Designing a minibinder for a halobacterial output domain

An isoleucine on a target helix marks this site, forming a nonpolar patch beside the open edge of a strand, with acidic residues nearby. The target is a halobacterial output domain-containing protein from Natrialbaceae, and the sequence may represent one domain of it.

Target sequence: MTESDRYDAWCLSKRIVKEVADLEGKDPAELPPLYEAIDAEALEMIFTRTEGGTMRTGKIDFLYAGHVVTIEYEDEPVIRIEQ

Starting binder: GPYYNFNFAGNPFAPLIALLIALASGVPMSKKRVRRIKRKIKRNFKKLSKKERRKVKKQVRKLIKDHPEKEKKLALEVLKEV

Predicted structure:
Amino acid sequence: MTESDRYDAWCLSKRIVKEVADLEGKDPAELPPLYEAIDAEALEMIFTRTEGGTMRTGKIDFLYAGHVVTIEYEDEPVIRIEQ
Amino acid sequence: GPYYNFNFAGNPFAPLIALLIALASGVPMSKKRVRRIKRKIKRNFKKLSKKERRKVKKQVRKLIKDHPEKEKKLALEVLKEV
């Protein structure tokens, strides 16, 4: 795991695509683009620390590539993919 | 801090609504980033019927109702423009 992957809010989108691709046995390039399901920048911003440094907690569900993807966020994002 | 629960599964407006919620998030943003997000929002609204626009605006206002006024000001301004 690289330092950029650990703290880079942009990495969440890549993780979602990779996990769905792994589940389907495909390369990430074979999947539909994530932005059609949810804006990747928006997704990362919603759970980023506020200006005061407070962590947001919560859950977001969306449909991607035929799967319901759930992101739960407390200390770090946890990705769950409904089979 | 507050617990946010956003269920967009089956919502055809999920990408647009997420952009508006992000704009109401209180995350520091450069002027360039704000302009880019506003442009995305306006582009998406142009694809909507009048009925759909009212529906999206109502959903967003409900979702950010309890956000601090300072954090949601920009999103509310954009909603007036579209």

The 82-residue minibinder pairs its strand with the target backbone at Thr57, Lys59 and Asp61. Its first helix covers target Ile38, Met45 and Ile46, while its second brings positive charges to target Asp39 and Glu41. All structures and outcomes here are predicted by computation, and none is measured. Each design is compared with the parent sequence, the best so far, and every replacement is in the binder.

What does F8K do in the loop after the binder's strand?

Result: It is disfavored by the calculation. Binder Phe8 rests against target Ile38, Ile60 and Phe62, whereas the lysine design cannot be placed reliably. A charged group probably suits this nonpolar cluster poorly.

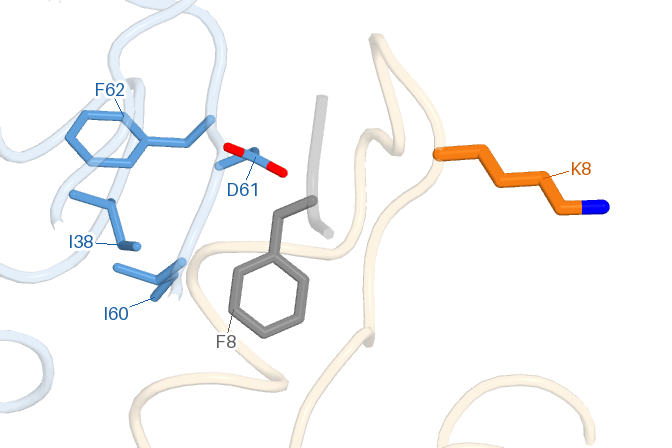
F8K is overlaid on the parent's pose near target Ile38, Ile60, Asp61 and Phe62, with the old side chain gray, the new one orange and target residues blue. Dashes in these pictures mark polar contacts in a single prediction; the text follows the consensus of the predictions, so the two can differ.

How does F6L, within the strand, fare?

Result: The modelled interface is about as good as before. Like phenylalanine, binder Leu6 touches target Ile46 and Ile60 and makes backbone hydrogen bonds with Lys59 and Asp61. A ring seems dispensable here, though the parent sequence keeps Phe6.

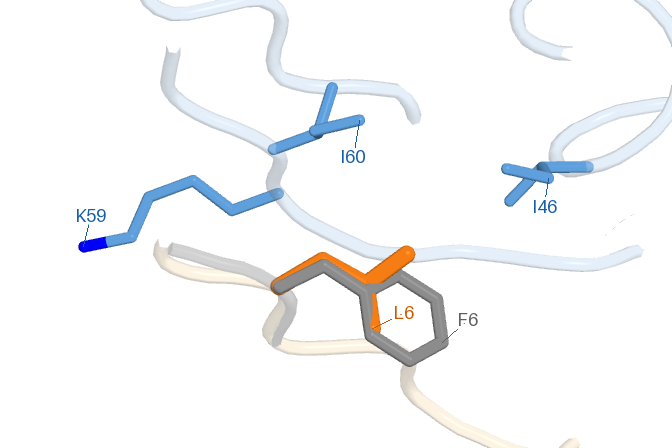
F6L is shown with target Ile46, Lys59 and Ile60.

What about F6Y at the same position?

Result: The modelled interface improves, and Tyr6 enters the parent sequence. It keeps phenylalanine's contacts, with no evident partner for its hydroxyl. Elsewhere, binder Arg33 gains a salt bridge to target Glu44 and binder Ala9 leaves target Phe62. The local contacts do not explain the gain.

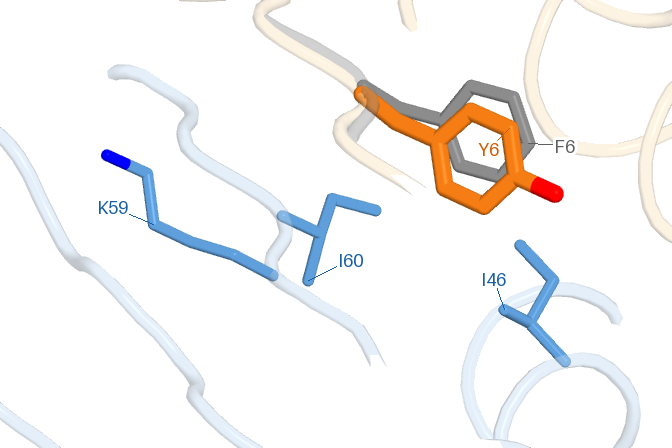
F6Y appears beside target Ile46, Lys59 and Ile60.

What follows from V27W, in the loop after the first helix?

Result: The calculation has no clear preference, so Val27 stays. Both side chains meet target Met45 and Thr48. The larger tryptophan finds no new partner, and neighboring binder Pro28 loses touch with target Glu51.

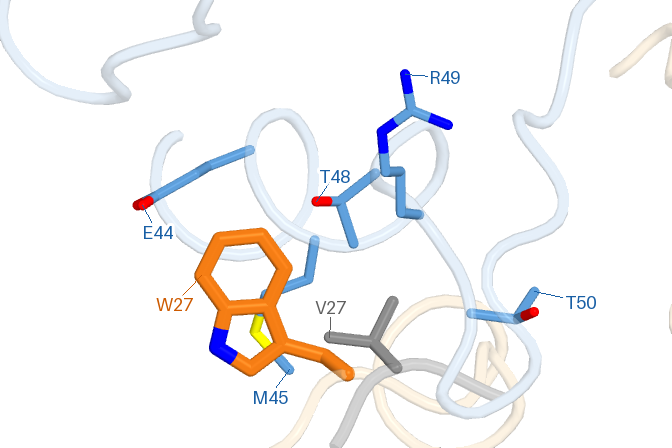
V27W is drawn with target Glu44, Met45, Thr48, Arg49 and Thr50.

How does the first helix respond to I21M?

Result: The modelled interface holds level, and the replacement is not kept. Either nonpolar side chain lies against target Ile46. Meanwhile, binder Arg33 picks up target Met1 and binder Phe8 loses target Ile38.

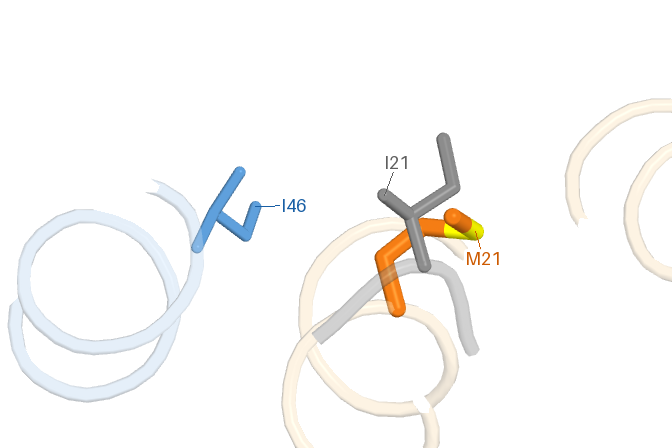
I21M is shown beside target Ile46.

What happens with Y4Q in the strand?

Result: The modelled interface deteriorates. Binder Gln4 preserves the backbone bonds to target Thr57 and Lys59 but gives up tyrosine's contact with target Arg56. Binder contacts from Pro2, Pro15 and Val27 also lapse, suggesting that the ring helps seat the wider interface.

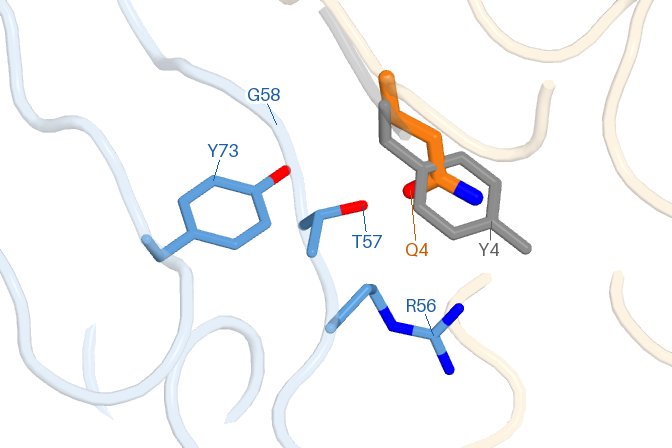
Y4Q appears with target Arg56, Thr57, Gly58 and Tyr73.

Where does Y6N leave the design?

Result: It is strongly disfavored by the calculation. Binder Tyr6 covers target Ile46 and Ile60, but with asparagine no dependable arrangement of the complex emerges. A short polar side chain probably cannot cover those isoleucines.

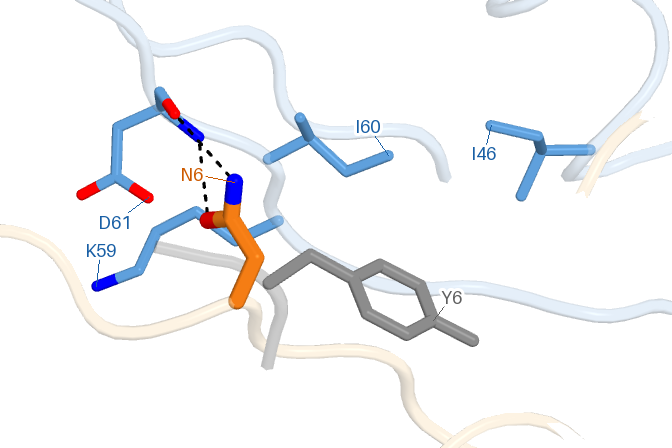
Y6N is drawn with target Ile46, Lys59, Ile60 and Asp61.

What is the effect of F8Y, which adds a hydroxyl?

Result: The calculation disfavors it. Binder Tyr8 retains the contacts with target Ile38, Ile60 and Phe62, and binder Ala9 regains target Phe62. The contacts do not explain the decline, though burying a hydroxyl among nonpolar groups may be costly.

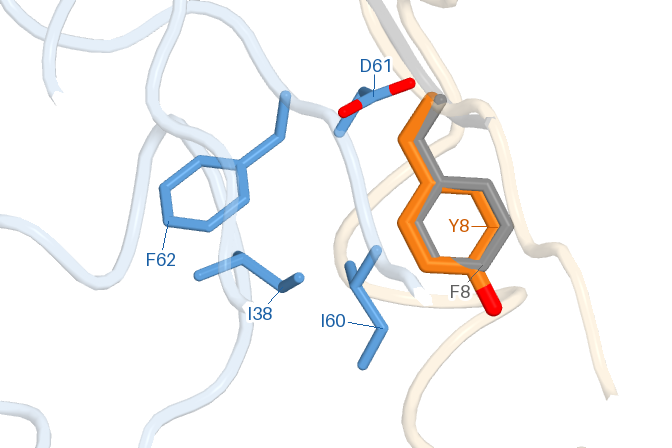
F8Y is shown with target Ile38, Ile60, Asp61 and Phe62.

How does Y3A+A18R, spanning the strand and first helix, fare?

Result: The pair is heavily disfavored. In the parent sequence, Tyr3 lies over target Thr57 and Gly58, and Ala18 meets target Ile38. The new design has no trustworthy placement. Losing the ring, crowding the isoleucine with a long charged side chain, or both could be responsible.

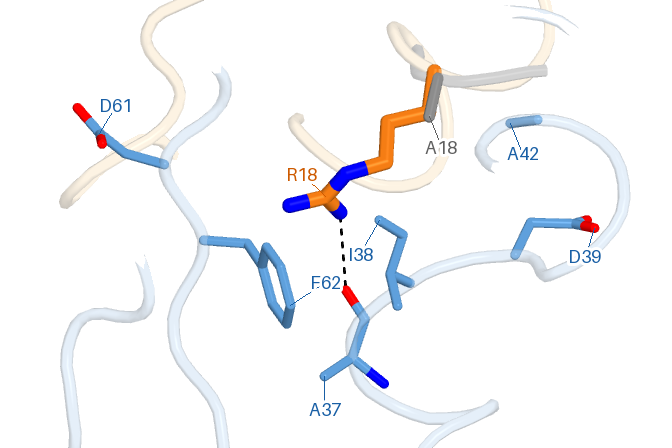
A18R appears with target Ala37, Ile38, Asp39, Ala42, Asp61 and Phe62.

What does G10V do in the loop following the strand?

Result: The modelled interface deteriorates. Binder Gly10 only grazes target Leu63, and valine makes no lasting target contact. The contacts say little, but the loop may need a backbone shape that glycine adopts more easily.

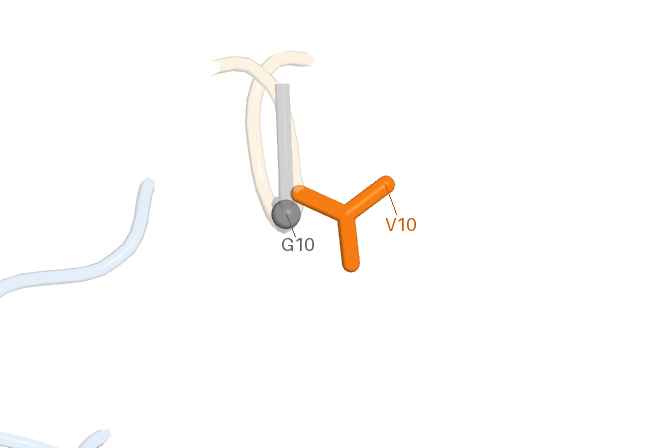
G10V is shown with no target residue near enough to draw.

What comes of N5H+I21V, in the strand and first helix?

Result: The calculation favors the pair, and both join the parent sequence. Binder His5 keeps asparagine's contact with target Lys59 and adds a hydrogen bond to target Asp61. Binder Val21 still touches target Ile46, and binder Ala9 regains target Phe62. The new bond is a plausible contributor, but neither replacement is tested alone.

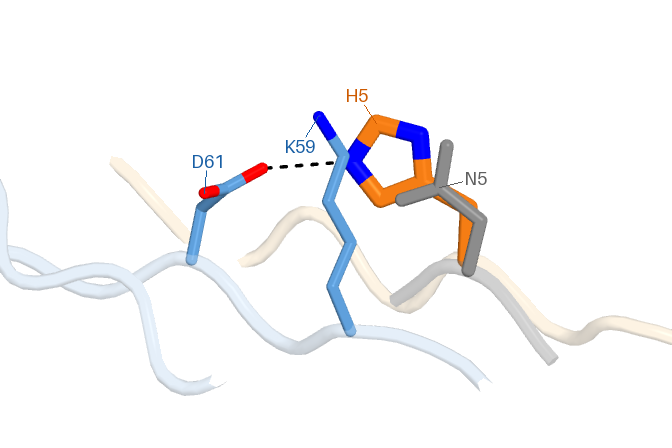
N5H is drawn beside target Lys59 and Asp61.

How does the strand respond to Y6E?

Result: The modelled interface deteriorates sharply. Binder Glu6 maintains the backbone bonds but loses tyrosine's contacts with target Ile46 and Ile60. Together with the asparagine design, this suggests that the position needs a sizeable nonpolar surface.

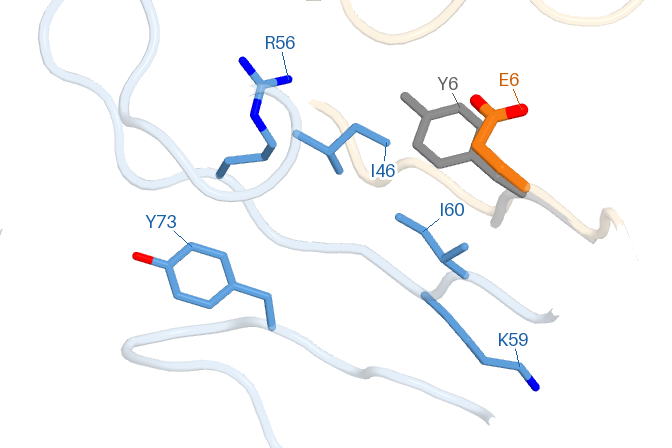
Y6E appears with target Ile46, Arg56, Lys59, Ile60 and Tyr73.

What happens with N44R in the second helix?

Result: The modelled interface improves greatly, and Arg44 is carried forward. Binder Asn44 has no consistent target partner, whereas the longer arginine hydrogen-bonds to the backbone of target Tyr35. Binder Pro2 also gains contacts with target Arg56 and Thr57, and binder Tyr4 reaches target Phe47, although binder Glu71 loses its salt bridge to target Arg56. The added anchor may settle the whole binder.

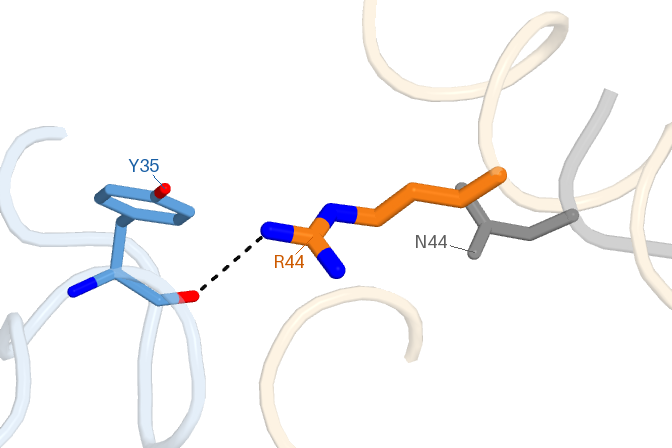
N44R is shown beside target Tyr35.

What is the effect of Y4F, which removes a hydroxyl from the strand?

Result: This design is disfavored by the calculation. Binder Phe4 still meets target Arg56 but no longer Phe47. Binder Pro2 loses its new contacts, while the binder's Glu71 salt bridge returns. Since glutamine also falls short here, both ring and hydroxyl seem to matter.

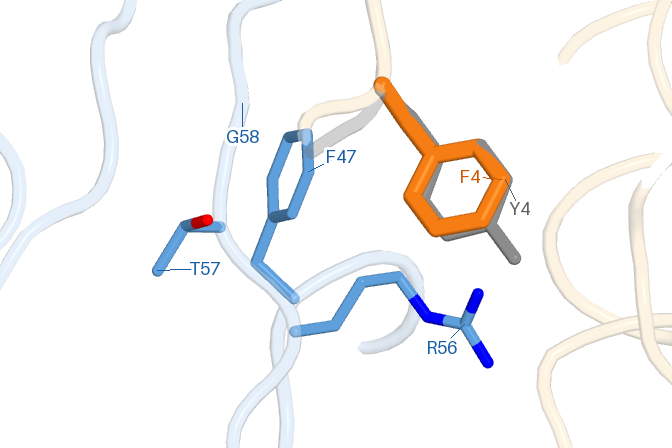
Y4F is drawn with target Phe47, Arg56, Thr57 and Gly58.

How does P15Y, early in the first helix, turn out?

Result: The calculation strongly disfavors it. Binder Pro15 sits against target Ala37 and Ile38. Tyrosine keeps Ile38, trades Ala37 for target Tyr35 and Asp39, and hydrogen-bonds to the latter, while binder Pro2 loses contacts with target Arg56 and Thr57. Despite its new partners, the bulky ring may shift the binder, or the helix may depend on proline's rigidity.

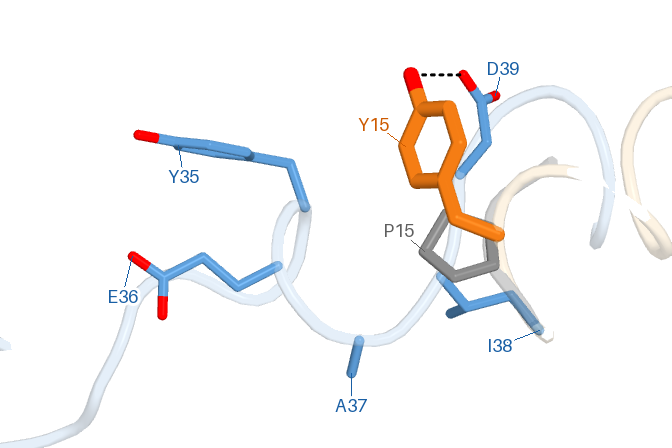
P15Y appears with target Tyr35, Glu36, Ala37, Ile38 and Asp39.

What does V21M+K40R do across the first and second helices?

Result: The modelled interface deteriorates severely. Binder Met21 still touches target Ile46, and binder Arg40 keeps lysine's salt bridges to target Asp39 and Glu41. The losses lie elsewhere, as binder Pro2, Phe8 and Arg33 part from target Arg56, Ile38 and Glu44, respectively. Methionine's earlier neutral showing casts suspicion on K40R, but that parent sequence differs, so the cause remains unresolved.

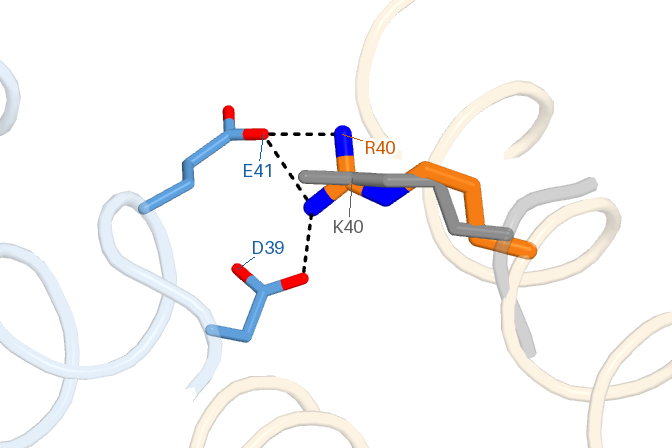
K40R is shown with target Asp39 and Glu41.

The best design overall carries N5H+F6Y+I21V+N44R. The calculation favors it greatly over the start, and its interface is predicted with confidence.

Final binder: GPYYHYNFAGNPFAPLIALLVALASGVPMSKKRVRRIKRKIKRRFKKLSKKERRKVKKQVRKLIKDHPEKEKKLALEVLKEV

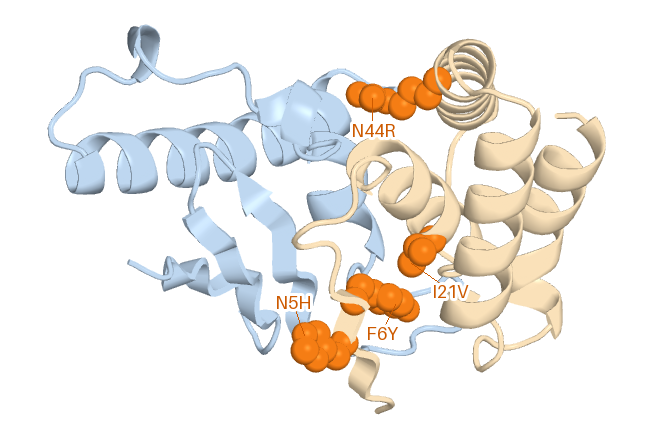
The whole final complex shows the target in pale blue, the binder in pale orange and the side chains that differ from the start as orange spheres.

Against this target, the predictions favor a binder strand that pairs with target Thr57, Lys59 and Asp61 while covering the adjacent nonpolar patch. They prefer binder Tyr4 against target Phe47 and Arg56, binder Tyr6 over target Ile46 and Ile60, and binder Phe8 among target Ile38, Ile60 and Phe62. Binder His5 and Val21 are favored as a pair. Along the second helix, binder Arg33, Arg36 and Lys40 complement the target's acidic residues, and binder Arg44 supplies a long hydrogen-bond donor for the backbone of target Tyr35.

The predictions argue against small polar or acidic side chains at binder position 6, added charge or a hydroxyl at 8, valine in place of Gly10, and a bulky ring in place of Pro15. They also disfavor Y3A+A18R and V21M+K40R as combinations, and extra bulk at binder position 27 brings no predicted benefit.